# A minibinder on a HEPN domain, mutation by mutation

The surface this binder covered was a stretch of helices and loops, with leucines and aromatic rings in the middle and charged side chains on either flank. It belonged to a HEPN domain-containing protein from Chloroflexota.

The target sequence: MNEGSNWLMFAREDLRVAELAMQDRLYNQVCFHSQQCVEKSLKGWLAAQDMDIPRTHKMTDLLNALPNKLLHGLSSRILLMDLFYIPTRYPDAFPGSLPDGLPDINEAKDALDLAGEVLKLVEDALK

The starting binder, 90 residues with three helices: MPPMTIEEMKEAIEAVEDMAKNPPDDPEILRKTIKIASKNIILVKALIKYYEEKAKNGENPEYSKKIARVQKRMLKALKYLIKRAKEKLQ

Predicted complex (target, then binder):
């Protein structure tokens, strides 16, 4: 299994976890695993091209490493994921009792839909 | 999920600052940006208050002061992003 295939395998795992979290209305987990799916999909594409992979969770850095045209129609939605990612990673200050700033069902659905679109786009591009 | 390191927090702040400098063009994305950033402000304000209280109470005071200071930079970045997104929507 090559490095690109490994990244995509883990991206698909994150997509499945996000789908399960959506069934349980755990919208912050949907957003976290959707972001991980996108990140790993883009890293999988870079690895398949034998390119350097930025050591980052920042979508701007990953998008800057890609050809301009690969994700043109999705780039603004992908950048928006950095805002979804922020609340999922803050320290233990509020374990299990996050404030009203948590993602809602629509934000979770947007993140999940985007993750599926990006993974499929990358998988298709690597056929 | 492991908590963010200070370096990861700075990365997140930079991402917000970068988005504020060049906000998206799509009005629907701009409206979502404003909504989500406003929710993030609620969280960040609560974190600032929490860590300022920890510092006042002597609970890891140097670390607590540093986290509060870093989160104030995030708060400023989020407010600027909302301002820029609203300007672009008009």
């Amino acid at each position: 299994m090559n490095e690109g295939s490994n990244w995509l395998m883990f991206a698909r795992e994150d997509l499945r976890v996000a789908e399960l979290a959506m069934q349980d209305r755990l919208y912050n987990q949907v957003c976290f695993h959707s972001q991980q799916c996108v990140e790993k999909s883009l890293k999988g594409w870079l690895a398949a091209q034998d390119m350097d992979i930025p050591r980052t969770h920042k979508m701007t850095d990953l998008l800057n490493a890609l050809p301009n045209k690969l994700l043109h129609g999705l780039s603004s939605r992908i950048l928006l994921m950095d805002l979804f990612y922020i609340p999922t990673r803050y320290p233990d200050a509020f374990p299990g009792s996050l404030p009203d700033g948590l993602p809602d069902i629509n934000e979770a659905k947007d993140a999940l839909d985007l993750a599926g679109e990006v993974l499929k786009l990358v998988e298709d591009a690597l056929k | 999920m492991p908590p963010m390191t200070i370096e990861e927090m700075k990365e997140a702040i930079e991402a917000v600052e970068d988005m504020a400098k060049n906000p998206p063009d799509d009005p629907e994305i701009l409206r979502k940006t404003i909504k989500i950033a406003s929710k993030n402000i609620i969280l960040v304000k609560a974190l600032i208050k929490y860590y300022e209280e920890k510092a006042k109470n002597g609970e890891n005071p140097e670390y607590s002061k540093k986290i509060a200071r870093v989160q104030k930079r995030m708060l400023k970045a989020l407010k600027y992003l909302i301002k820029r997104a609203k300007e672009k929507l008009q």

Every structure and binding effect here was inferred by computation, and none was measured. A script chose the mutations, and each candidate was compared with the best so far, the working design.

## M1I + M4W + I36V

M1I + M4W + I36V scored level with the start. In the binder's opening loop, Ile1 added contacts with target Asn28 and Arg89, and Trp4 spread over target Tyr85, Ile86 and Tyr90. On helix 2, the smaller Val36 lost target Leu80, so gains and losses may have cancelled.

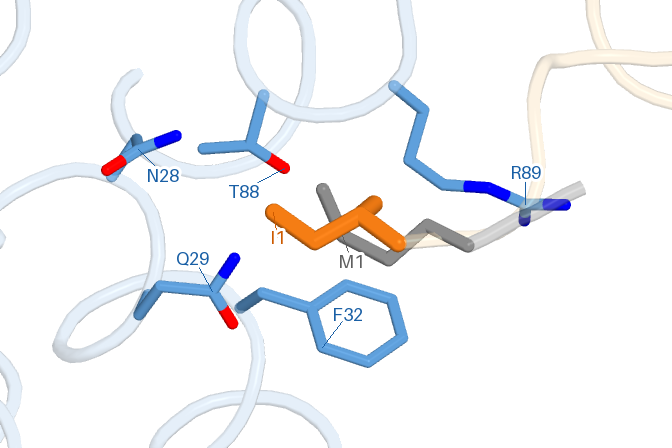
M1I near target Asn28, Phe32 and Arg89, with the old side chain gray, the new one orange and target residues blue. Each close-up shows one of several predicted models, with close polar atoms joined by dashes; the discussion ignores those that don't recur across predictions.

## I29K + T33W + K35H

With I29K + T33W + K35H, the modelled interface deteriorated sharply. On helix 2, Ile29 had rested against target Ser76, Thr33 had grazed target Leu80 and Leu83, and Lys35 had paired with target Asp104. The candidate could not be placed reliably, so crowding by tryptophan was only a guess.

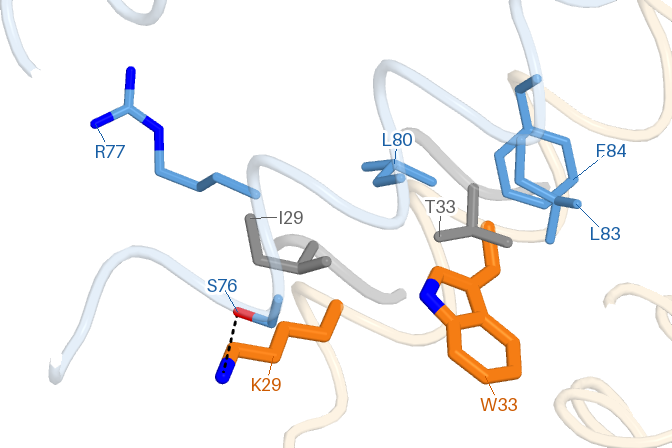
I29K and T33W beside target Ser76, Leu80 and Leu83.

## L47M + R73K

The predicted effect of L47M + R73K was neutral. Methionine, also hydrophobic, kept leucine's contacts with target Tyr90 and Phe94. Position 73, on helix 3, had no lasting partner either way.

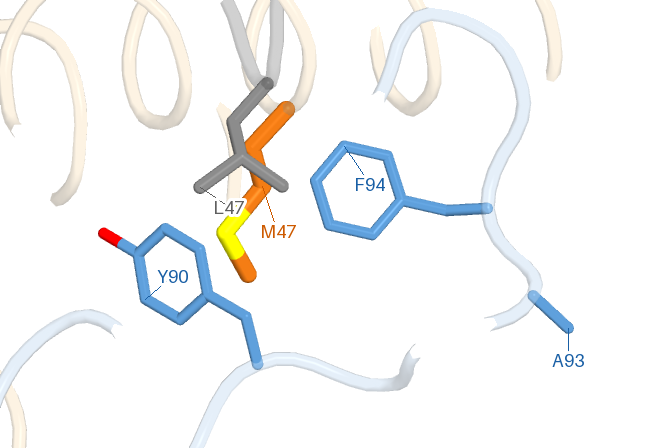
L47M beside target Tyr90, Ala93 and Phe94.

## P2G + V16A + I36L

P2G + V16A + I36L scored about the same as the working design. Gly2 kept a hydrogen bond to target Arg89 that needed only the binder's backbone, and Ala16 settled against target Leu83. The binder shifted, with Leu36 trading target Leu83 for Tyr85 and Leu102.

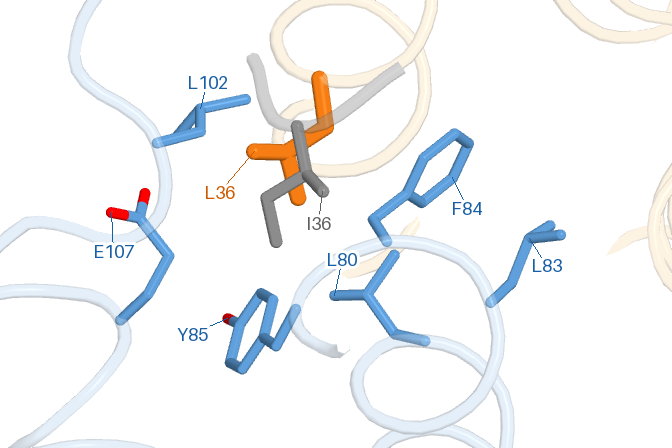
I36L among target Leu83, Phe84, Tyr85 and Leu102.

## P3Y + I36M + K39R

For P3Y + I36M + K39R, predicted stability hardly changed. In a shifted pose, Tyr3 reached target Asp92, while Met36 exchanged target Leu80 and Leu83 for Tyr85. Arg39, still positive, kept the salt bridge to target Glu107 but lost lysine's other contacts.

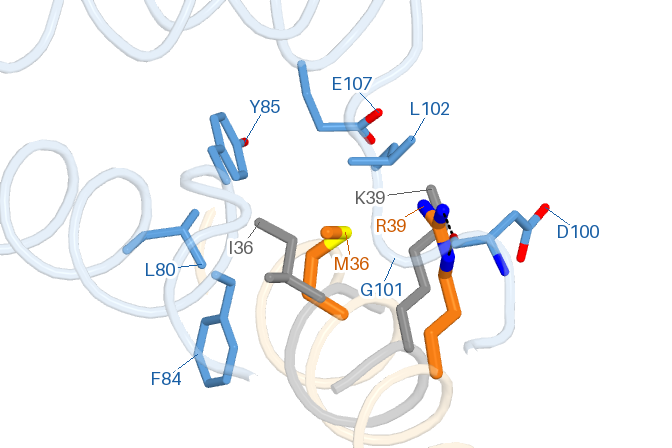
K39R and I36M near target Phe84, Tyr85 and Glu107.

## P3Y + E8D + K35E

P3Y + E8D + K35E was predicted to destabilize the complex. Tyr3 covered more target, but the shorter Asp8 lost the salt bridge to target Arg89, and Glu35 lost the one to target Asp104. Each bridge had vanished before without penalty, so repulsion between Glu35 and that acidic flank may have mattered more.

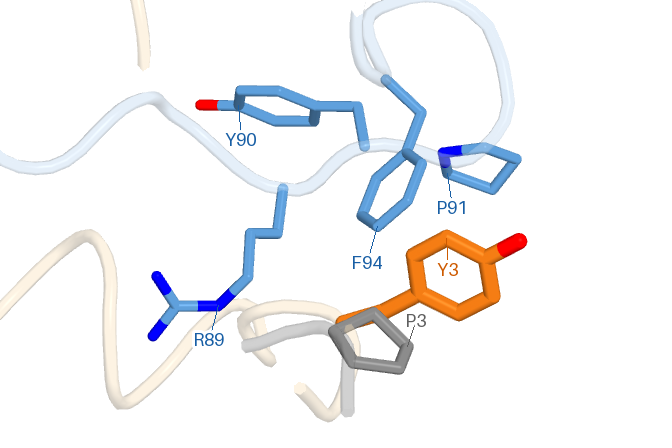
P3Y beside target Arg89, Tyr90 and Pro91.

## A15R

A15R scored below the working design. This helix 1 alanine had nestled against target Lys58 and Asp82. Arginine gained a salt bridge to Asp82 and a hydrogen bond to the target's His57 backbone, but gave up the close packing. The site probably suited a small side chain.

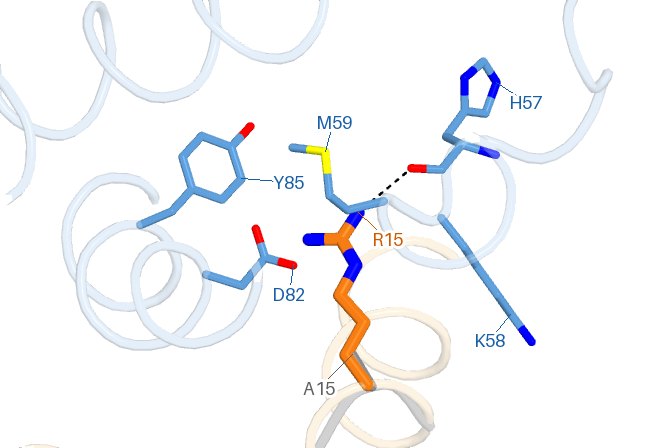
A15R among target His57, Lys58 and Asp82.

## P2E + K32E + Y51V

The predicted effect of P2E + K32E + Y51V was negative, and the binder's placement was uncertain. Pro2 had bonded through its backbone, and Tyr51 had only brushed target Pro91. Lys32 had lain on target Leu80 and paired with Asp110, making its charge reversal a plausible but unproven cause.

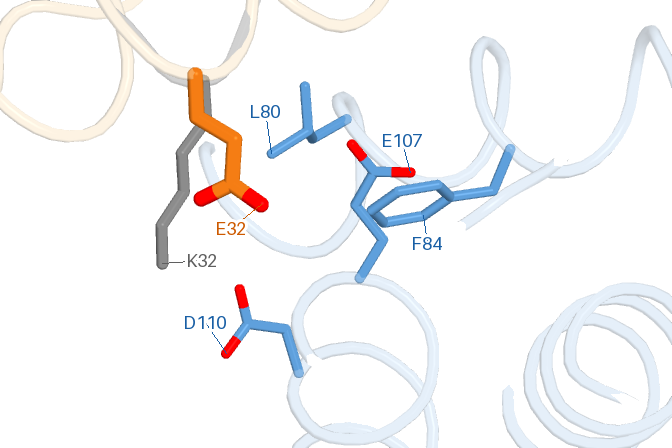
K32E, laid onto the earlier design's pose, near target Leu80 and Asp110.

## L47G + Y51V

L47G + Y51V left the modelled interface about as good as before. Gly47 gave up leucine's packing against target Tyr90 and Phe94, and Val51 found no partner. This end of helix 2 apparently contributed little.

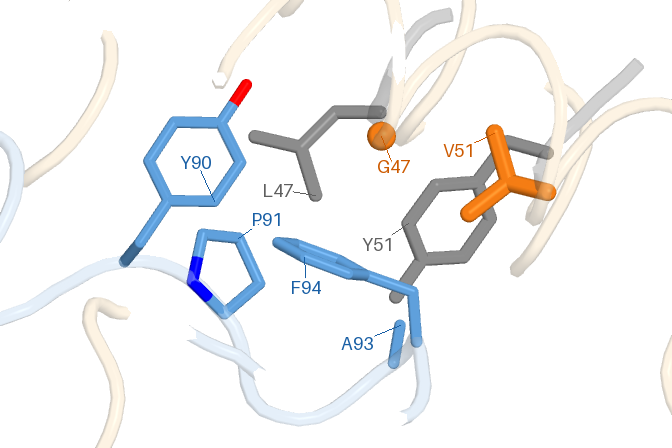
L47G and Y51V opposite target Tyr90, Pro91 and Phe94.

## M4S + L47V + Y51L

M4S + L47V + Y51L scored on a par with the working design. Ser4 let go of target Arg89, Val47 only skimmed target Ala93 and Phe94, and Leu51 stayed clear. New packing elsewhere, including binder Glu8 against Arg89, may have compensated.

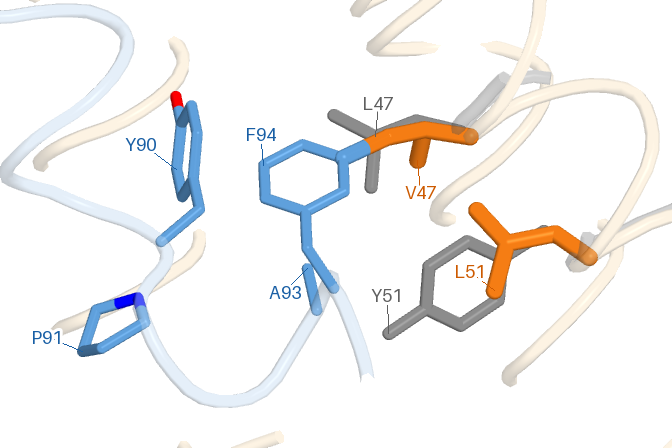
L47V and Y51L near target Tyr90, Ala93 and Phe94.

## A12S + K32R + K35E

Under A12S + K32R + K35E, the modelled interface deteriorated. Ser12 lost a faint contact with target Ile86, and Arg32 kept the bridge to target Asp110 but left Leu80. Glu35 again put an acid where lysine had paired with target Asp104, a likely liability, though never tested alone.

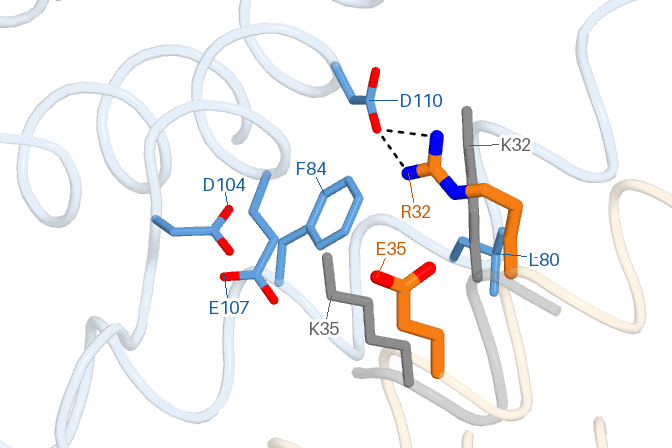
K32R and K35E near target Leu80, Asp104 and Asp110.

## M1S + M4L

M1S + M4L was predicted to stabilize the complex and became the working design. Ser1 kept only target Phe32 of methionine's partners. Leu4 lost a backbone hydrogen bond to target Arg89 but extended its packing to Tyr85 and Tyr90. Leucine may have fitted those rings well, although Trp4 had reached them without a net gain, and neither mutation was isolated.

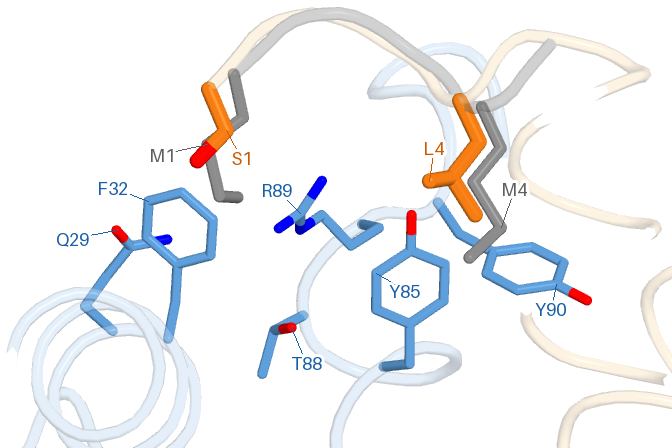
M4L and M1S with target Phe32, Tyr85, Arg89 and Tyr90.

## E11K + P24V + M74L

E11K + P24V + M74L scored far below the new working design. Glu11 had hydrogen-bonded to target Thr56 and the His57 backbone. Lys11 paired with target Asp61 instead, and the binder sat differently. Val24 lost a marginal contact, and Leu74 on helix 3 lost target Ile86. One attractive charge pair apparently could not replace that network.

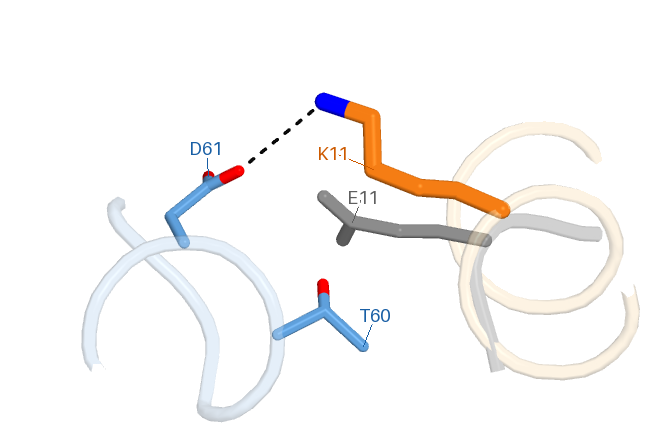
E11K near target Thr60 and Asp61, with the old binder laid onto the new pose.

## I36R

With I36R the modelled interface improved, and the mutation was carried forward. Arginine kept isoleucine's contacts with target Leu83 and Phe84, added Pro87, hydrogen-bonded to the Gly101 backbone and formed a salt bridge with Glu107. A nonpolar stem with a charged tip seemed to suit this border between greasy and acidic surface, offering what valine, leucine and methionine could not.

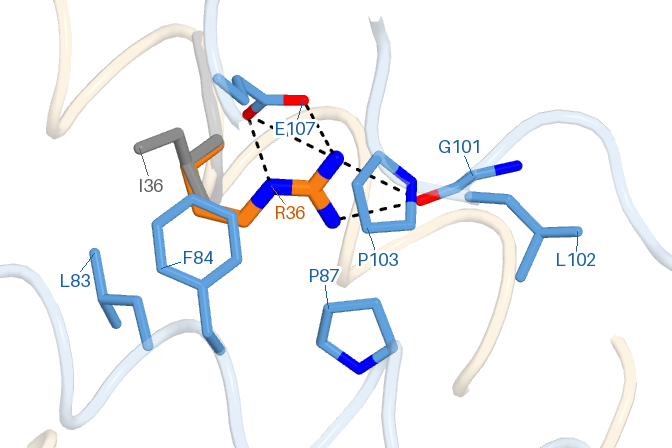
I36R among target Leu83, Phe84, Gly101 and Glu107.

## R36H + K39I + L47F

The predicted effect of R36H + K39I + L47F was strongly negative. His36 and Ile39 both lay against target Phe84, and Phe47 added target Ala93. But the salt bridges from binder positions 36 and 39 to the target's acidic flank were gone, which probably outweighed the packing.

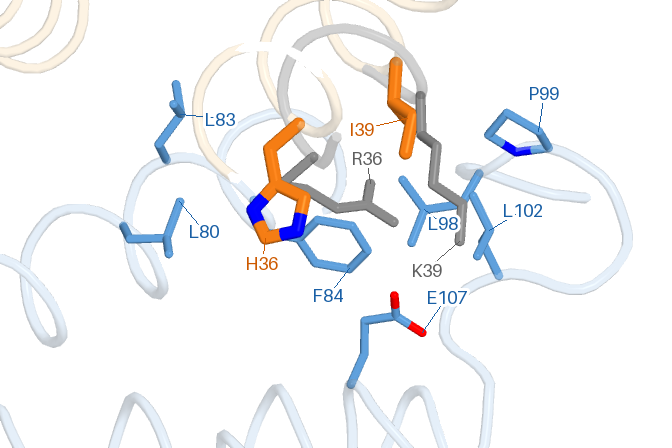
R36H and K39I near target Phe84, Leu102 and Glu107.

## D18E + T33I + L43I

D18E + T33I + L43I scored above the working design and replaced it. Glu18 kept the bridge to target Lys58, despite nearing Asp61. Ile33 offered target Leu83 a wholly nonpolar side chain, and Ile43 exchanged target Pro99 for Tyr90 while holding Ile86 and Pro87. Better hydrophobic fit was plausible, but the credit could not be divided.

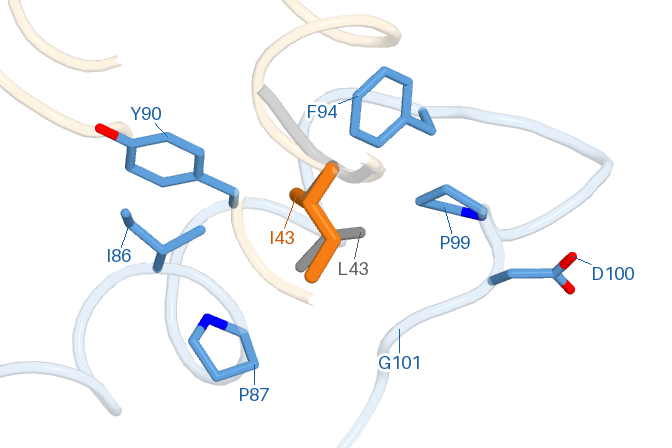
L43I among target Ile86, Pro87, Tyr90 and Pro99.

## S1P + A12L

S1P + A12L was predicted to destabilize the complex severely. Pro1 gained target Phe32 and Arg89, and Leu12 met target Tyr85 as alanine had. Elsewhere, binder Glu11, Ala15 and Lys39 lost their links to target His57, Asp82 and Glu107, respectively. Perhaps the larger leucine wedged helix 1 outward.

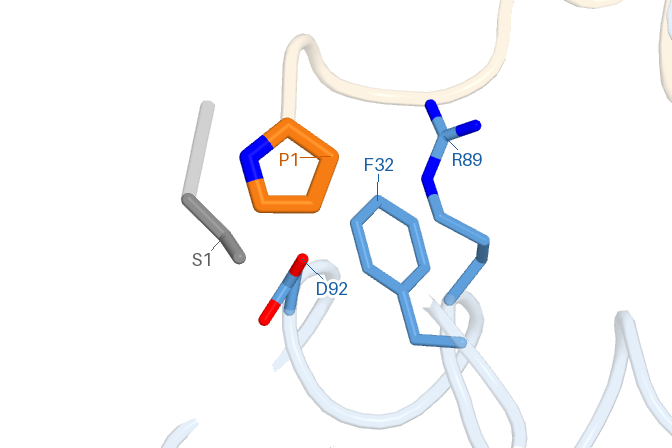
S1P near target Phe32, Arg89 and Asp92.

## I42V + A46V + L47I

I42V + A46V + L47I scored below the working design. The shorter Val42 lost target Asp100, while Val46 and Ile47 kept their aromatic partners on the target. These small contact changes did not clearly explain the drop.

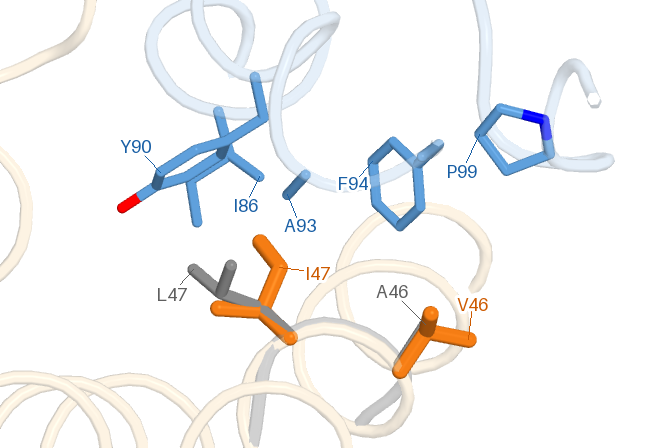
L47I and A46V beside target Tyr90 and Phe94.

## M1S + M4L + D18E + T33I + I36R + L43I

The best design overall carried these six mutations. It scored far above the start, and its interface was predicted with confidence.

Its sequence: SPPLTIEEMKEAIEAVEEMAKNPPDDPEILRKIIKRASKNIIIVKALIKYYEEKAKNGENPEYSKKIARVQKRMLKALKYLIKRAKEKLQ

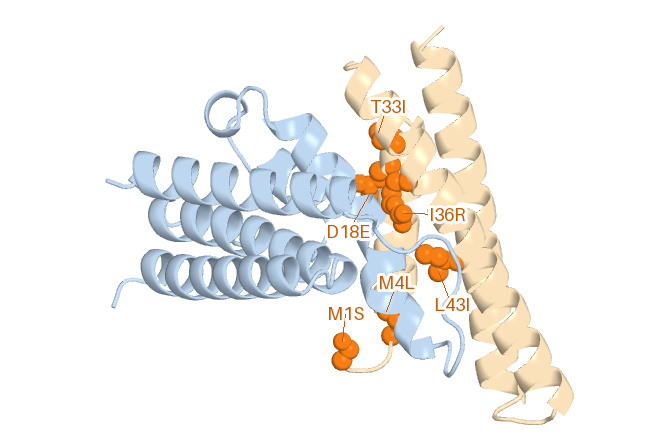
The final complex, target pale blue and binder pale orange, with side chains that differ from the start as orange spheres.

## What this target wanted

The predictions favored a nonpolar center, with binder Met19, Ile33, Ile43 and Met74 covering target Leu79, Leu83, Ile86 and Pro87, and binder Leu4 against target Tyr85 and Tyr90.

On the flanks they favored complementary charges. Binder Glu11, Glu14 and Glu18 gathered around target Lys58, while binder Lys32, Lys35, Arg36 and Lys39 faced target Asp104, Glu107 and Asp110. Arg36, which both packed and paired, was the only gain traced to a single mutation.

The predictions argued against removing or reversing those charges, and against bulk at binder position 15 and possibly 12, though most of that evidence came from combined mutations. Binder positions 47 and 51 tolerated much smaller side chains, and extra contacts alone did not guarantee a better modelled interface.